The target is a bacterial SnoaL-like domain-containing protein.

Target sequence: MMNTTTLDRYFDLFDASRTDEKAFDDLISLFSDEITFVLNGQEQHGIDAWKQFVRMVFTANQDIKHMYAGWVPSETGDTMETRWAVCGKSADGSVFTQDGTDIARLNADGKIVYLANVPDDTAMFNQYND

Starting antibody Fv, with heavy (H:) and light (L:) chains each numbered sequentially: VH: QVQLQESGPGLVKPSETLSLTCTVSGFSVSGQNWHWVRQAPGKGLEWLGVIFYLGLTKYNTPFTSRLTISVDTSKNQFSLKLSSVTAADTAVYYCAREEKGYFDHWGQGTLVTVSS VL: EIVLTQSPDFQSVTPKEKVTITCRASQSVRSYLHWYQQKPDQSPKLLIKHATTLESGIPSRFSGSGSGTDFTLTINSLEAEDAATYYCQQSYSTLFTFGQGTKLEIK

In silico complex, binder last:
């Protein structure tokens, strides 16, 4: 299935992007320029906003690693989803883990056009809202 | 080529602490999810717990007060300690690596007997 | 806790037969269900990942199906070497659980 090749690179490239500009460029290449992404229930649009969000995550966290359970078809239309767990070290040095679900849609070219990040604990996003 | 090998005492007295080490070769212990699973004689597989990146752990509910999983990056090992053991803790203990929710590599297993 | 219940617990089988083993979850695990084979005195061996995906190196006579709560492992033409105990395992939760096992013996 064409849809999972792009998605199977997402988390590893995301995590590697913290310290590797090649990985960041590769991560961005997975996305449509017209990406719609949803954080804390709020839609945002465009690849520049996505780049800014990714950099903000790395500003807020000294270290981060995602584990994911595998991308499977969602029941709701044409999306794929995965459970994930993230382990991280916040800028203040505290260590955390969170669980959640990502929901994604690809276009015909295999680029991510939609991505929703839905943590089990919605307070997770408070550290990115300033 | 990833290989996992359990080591530790095969006999532990009741009320003492069971201590096992898993030596990882062919791959770094850092950056992966490492699990312990056990199997009592003639019984099924029982998941015990996991250690994640940065030393974070999750334990199966019955073991939360007795189980400690830790990593030693200098020796490329991760370890299990189970305190206050009884005969019910007699089992073959396996270490395992997780990939996307499933275990793609297992150790050989080591039998630990809890007996007076 | 997500409980996985396998059926049957034990089955005596004849080579060349089609064998099915089921696993039922106490709540939906979507497709996060995996199958293992364990022969006597050996470590478990991964067969099927994410309900339906055959692990590299596993014979094509093994297949998996299902999603949600009901899953099946099928051996389409049993070989004598397939005598083993089979386990399902879920990873929908980060608190993993195994089914109780299904033992296949050659008749």
């Amino acid at each position: 299935m064409m849809n999972t090749t792009t998605l199977d690179r997402y988390f590893d490239l995301f995590d590697a992007s913290r310290t590797d500009e090649k990985a960041f460029d590769d991560l961005i290449s997975l996305f449509s320029d017209e990406i719609t992404f949803v954080l804390n229930g709020q839609e945002q649009h465009g690849i520049d906003a996505w780049k800014q969000f990714v950099r903000m995550v790395f500003t807020a966290n000294q270290d981060i690693k995602h584990m994911y359970a595998g991308w499977v078809p969602s029941e709701t239309g044409d999306t794929m989803e995965t459970r994930w767990a993230v382990c991280g070290k916040s800028a203040d040095g505290s260590v955390f883990t969170q669980d959640g679900t990502d929901i994604a849609r690809l276009n015909a070219d295999g680029k991510i056009v939609y991505l929703a990040n839905v943590p089990d604990d919605t307070a997770m996003f408070n550290q990115y809202n300033d | 080529q990833v290989q996992l090998q359990e080591s530790g005492p095969g006999l532990v007295k009741p009320s003492e602490t069971l201590s096992l080490t898993c030596t990882v070769s062919g791959f770094s212990v850092s950056g992966q999810n490492w699990h312990w699973v056990r199997q009592a004689p003639g019984k099924g597989l029982e998941w015990l717990g996991v250690i994640f990146y940065l030393g974070l752990t999750k334990y199966n509910t019955p073991f939360t007060s007795r189980l400690t999983i830790s990593v030693d990056t200098s020796k490329n090992q991760f370890s299990l300690k189970l305190s206050s053991v009884t005969a019910a803790d007699t089992a073959v203990y396996y270490c395992a690596r997780e990939e996307k929710g499933y275990f793609d590599h297992w150790g050989q297993g080591t039998l630990v007997t809890v007996s007076s | 806790e997500i409980v996985l219940t396998q059926s049957p617990d034990f089955q005596s089988v004849t080579p060349k037969e089609k064998v099915t083993i089921t696993c039922r979850a106490s709540q939906s695990v979507r497709s996060y269900l995996h199958w293992y084979q364990q022969k006597p005195d050996q470590s478990p061996k991964l067969l099927i990942k994410h309900a339906t995906t055959l692990e590299s190196g596993i014979p094509s006579r093994f297949s998996g199906s299902g999603s949600g709560t009901d899953f099946t492992l099928t051996i389409n033409s049993l070989e004598a070497e397939d005598a083993a105990t089979y386990y399902c395992q879920q990873s929908y939760s980060t608190l993993f659980t195994f089914g109780q096992g299904t033992k296949l013996e050659i008749k």

All structures and outcomes here are computed predictions, not experimental measurements.

What happens with the substitution L:H50I? The histidine, in CDR-L2, forms a hydrogen bond to the backbone of target A69. Predicted binding is far weaker than for the starting design, and the antibody can no longer be placed reliably on the target. Isoleucine's side chain cannot make that bond, which may be the reason.

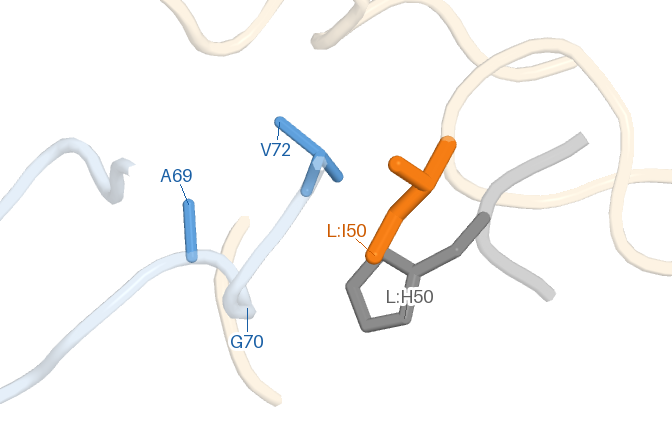
L:H50I, with the old side chain in gray, the new one in orange, and target A69, G70 and V72 in blue. Each close-up shows one of several predicted models, with close polar atoms joined by dashes; only those that persist from model to model count as bonds in the text.

How does L:Y32L fare? This CDR-L1 tyrosine lies against target A69, V72, T82 and R83, and hydrogen-bonds to the backbone of G70 and R83. The substitution is predicted to impair binding severely. No dependable bound arrangement emerges, plausibly because leucine has neither the broad ring nor the hydroxyl.

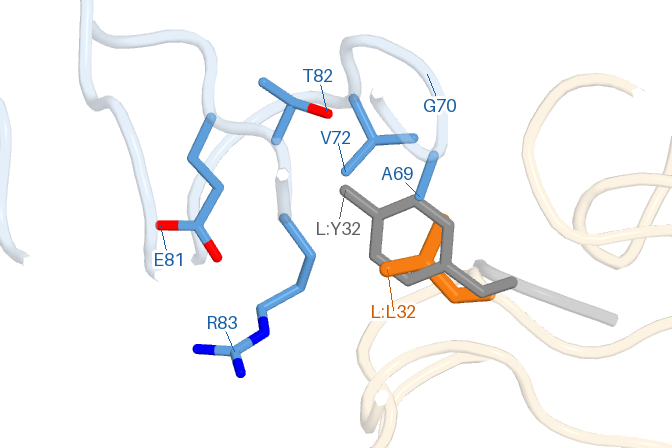
L:Y32L with target A69, G70, V72, E81, T82 and R83.

What does H:L56V do in CDR-H2? The leucine touches target strand residues C87, V95, F96 and T97. Predicted binding is stronger, and this design becomes the parent sequence for further substitutions. Valine keeps only C87 and T97, while nearby H:L54 loses contact with target V95. A compact, branched side chain may sit more comfortably here, though the contacts alone do not explain the gain.

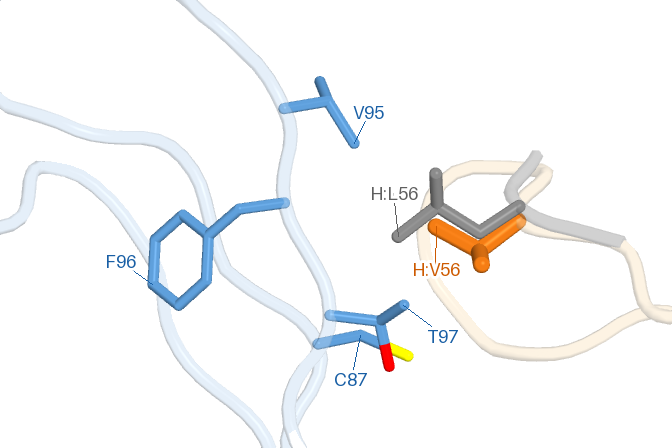
H:L56V beside target C87, V95, F96 and T97.

What if H:K100E reverses a charge in CDR-H3? In the new parent sequence, the lysine forms a salt bridge with target D8, and both rests against and hydrogen-bonds to Y68. This is predicted to impair binding. Glutamate touches target G70 but brings its negative charge close to D8, probably turning attraction into repulsion. H:N33 also loses contact with target M67.

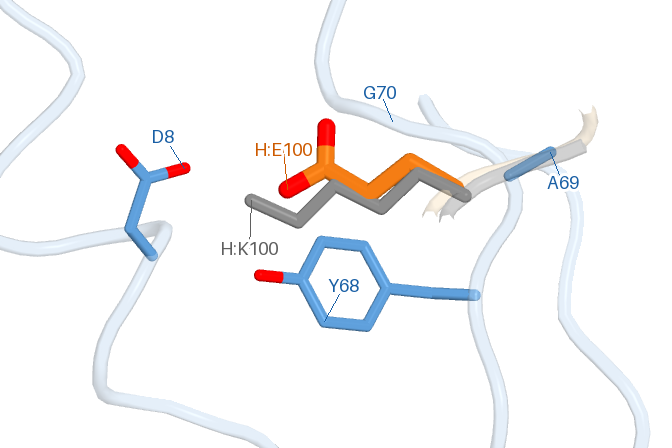
H:K100E with target D8, Y68, A69 and G70.

How does the interface respond to H:K58N? This CDR-H2 lysine makes a salt bridge with target D99. With asparagine, predicted binding is weaker. The shorter, neutral side chain finds no lasting contact with the target, so the missing charge pair is the likely cost.

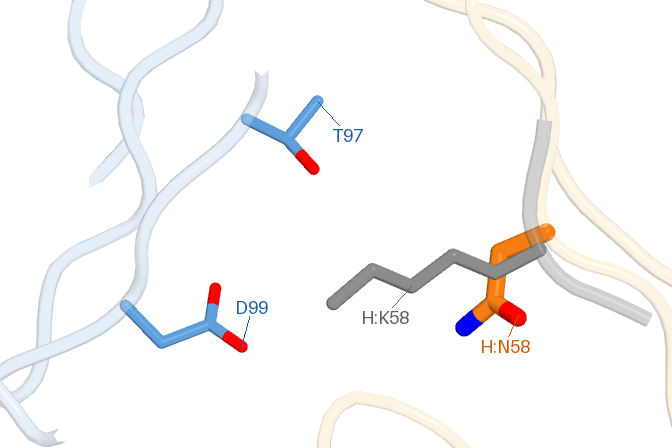
H:K58N near target T97 and D99.

And H:K58G, which removes the side chain that pairs with target D99 altogether? Predicted binding is weaker than for the parent sequence. Glycine makes no consistent target contact, and a backbone hydrogen bond between L:Y92 and target R83 also disappears. Both replacements give up the salt bridge, which suggests that it matters.

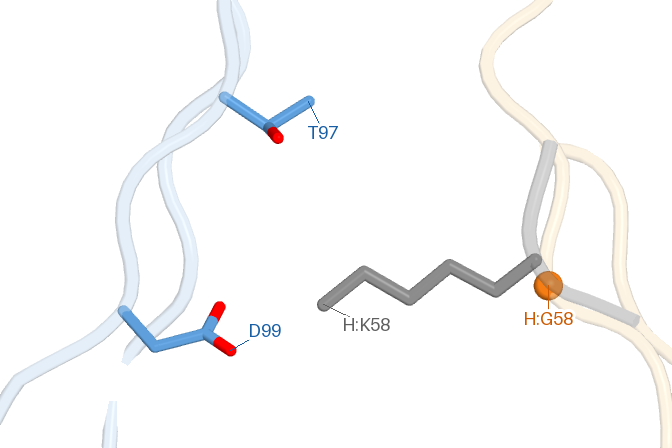
H:K58G near target T97 and D99.

What about an aromatic ring in CDR-H3, through H:K100Y? The lysine it replaces engages target D8 and Y68. The change is predicted to impair binding. Tyrosine still leans on Y68, but makes neither the hydrogen bond nor the salt bridge. Taken with the glutamate result, this suggests that lysine's charged tip is what suits the site.

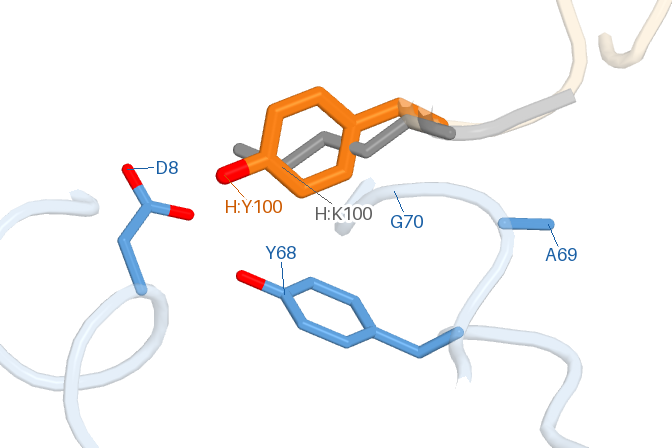
H:K100Y with target D8, Y68, A69 and G70.

What comes of H:F52L? The CDR-H2 phenylalanine sits against target M67 and C87. Predicted binding is far stronger, and the substitution joins H:L56V in the parent sequence. Leucine keeps the same partners, while H:Y53 gains contact with target C87 and H:K100 with target A69. A smaller hydrophobic side chain may cover this sulfur-containing patch while letting neighboring residues settle closer.

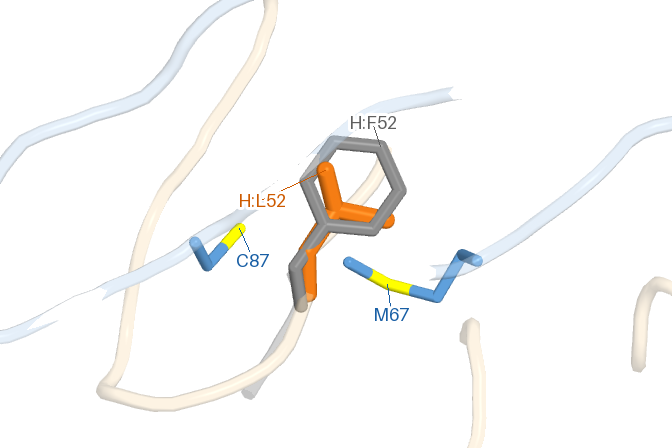
H:F52L beside target M67 and C87.

How does an acidic side chain fare in L:H50E? The histidine still hydrogen-bonds to the backbone of target A69. Glutamate is predicted to impair binding. It only grazes target A69 and G70, and H:N33 loses contact with target M67. Histidine can donate a hydrogen bond from its side chain, unlike isoleucine or charged glutamate, which could account for both results.

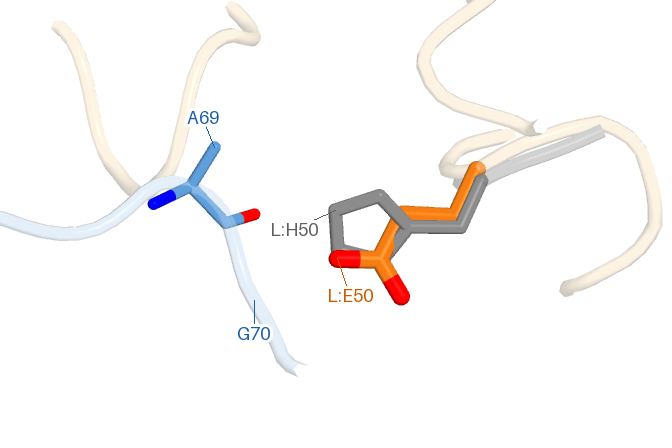
L:H50E with target A69 and G70.

What is the effect of H:N33S in CDR-H1? The asparagine rests against target M67. Predicted binding is about the same, and the parent sequence keeps asparagine. Serine merely brushes M67, and H:K100 loses contact with target A69, so these particular contacts appear to contribute little.

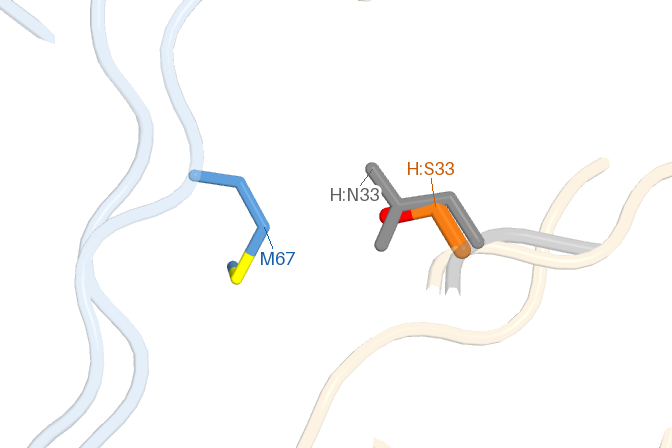
H:N33S beside target M67.

What if H:Y53F removes a hydroxyl from CDR-H2? The tyrosine hydrogen-bonds to target D63 and lies along D63, K65 and C87. Predicted binding is weaker. Phenylalanine preserves that packing and adds target I64, but the extra contact apparently does not make up for the lost hydrogen bond.

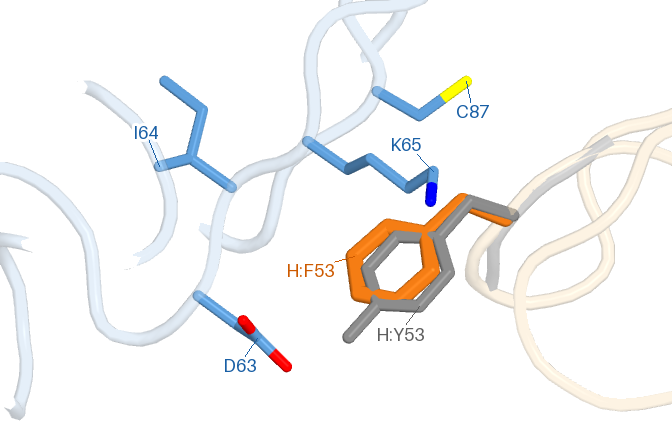
H:Y53F with target D63, I64, K65 and C87.

How does L:S31L play out? The CDR-L1 serine touches V72 in a target loop. Leucine is predicted to improve binding and is carried into the parent sequence. It also contacts V72, as L:H50 now does, while H:K100 loses contact with target A69. A larger nonpolar side chain probably covers the hydrophobic valine better than serine can.

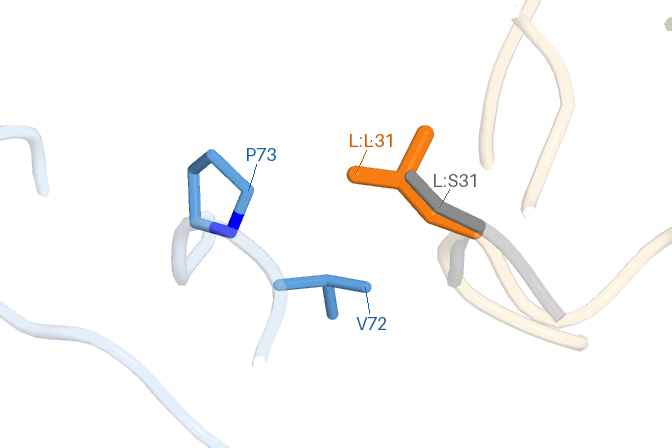
L:S31L beside target V72 and P73.

What does L:S91V change in CDR-L3? The serine makes only glancing contact with target A69. Predicted binding is essentially unchanged, so the substitution is not kept. Valine is just as marginal a neighbor to A69, perhaps too peripheral to matter. Elsewhere, L:Y32 gains contact with target T82 and H:K100 loses contact with target G70.

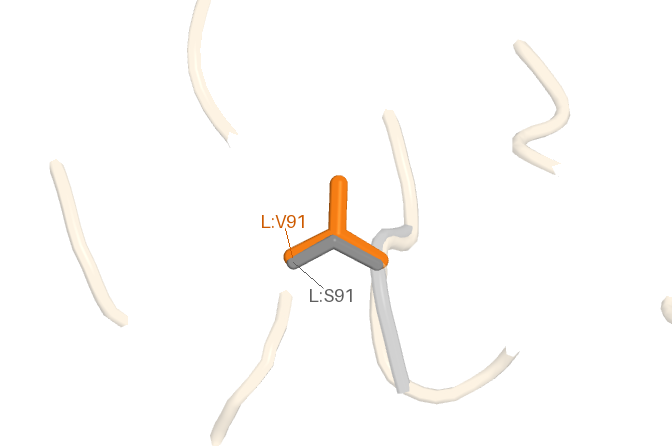
L:S91V, with no target residue close enough to be drawn.

What follows from L:Y32G? In the current parent sequence, the tyrosine contacts target A69, V72 and R83, and hydrogen-bonds to the backbone of G70, E81 and R83. Predicted binding is far weaker. As with leucine, there is no trustworthy model of the complex, which suggests that this tyrosine anchors the light chain to the target.

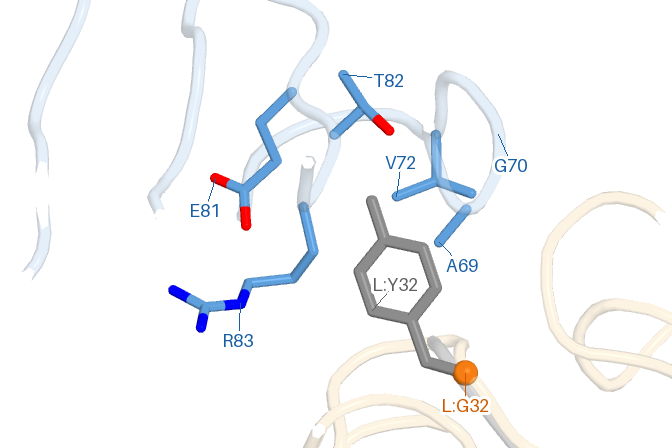
L:Y32G with target A69, G70, V72, E81, T82 and R83.

The best design overall combines H:L56V, H:F52L and L:S31L. Its predicted binding is far stronger than that of the starting design, and its interface is modelled with confidence.

Final sequence: VH: QVQLQESGPGLVKPSETLSLTCTVSGFSVSGQNWHWVRQAPGKGLEWLGVILYLGVTKYNTPFTSRLTISVDTSKNQFSLKLSSVTAADTAVYYCAREEKGYFDHWGQGTLVTVSS VL: EIVLTQSPDFQSVTPKEKVTITCRASQSVRLYLHWYQQKPDQSPKLLIKHATTLESGIPSRFSGSGSGTDFTLTINSLEAEDAATYYCQQSYSTLFTFGQGTKLEIK

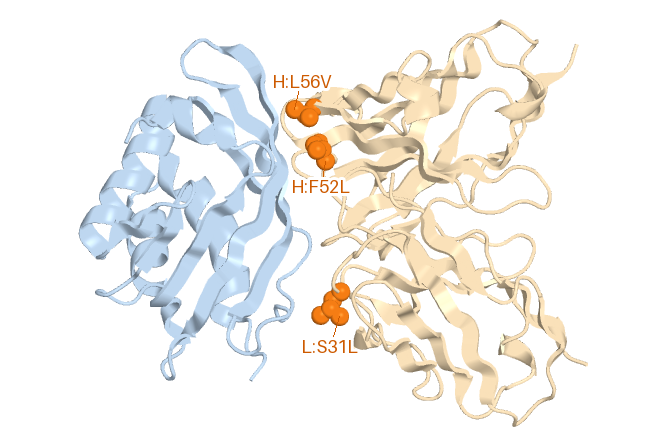
The final complex, with the target in pale blue, the antibody in pale orange, and the side chains changed by H:F52L, H:L56V and L:S31L as orange spheres.

What does this target want from a binder? The predictions favor ring-bearing side chains that can hydrogen-bond to its backbone: tyrosine at L:Y32, facing target G70, E81 and R83, and histidine at L:H50, facing target A69. They also favor a matching partner for the target's aspartates, with the positive charges of H:K58 and H:K100 opposite D99 and D8, and the hydroxyl of H:Y53 opposite D63.

On the nonpolar patches, the predictions favor aliphatic side chains of moderate size: H:L52 against target M67 and C87, H:V56 against target C87 and T97, and L:L31 against target V72. H:N33 and L:S91 each tolerate the modest change tried. The things to avoid are extra bulk at H:L52 or H:V56, neutralizing or reversing the lysine charges, dropping the hydroxyl of H:Y53 and, above all, trading L:Y32 or L:H50 for residues that cannot make their hydrogen bonds to the target backbone.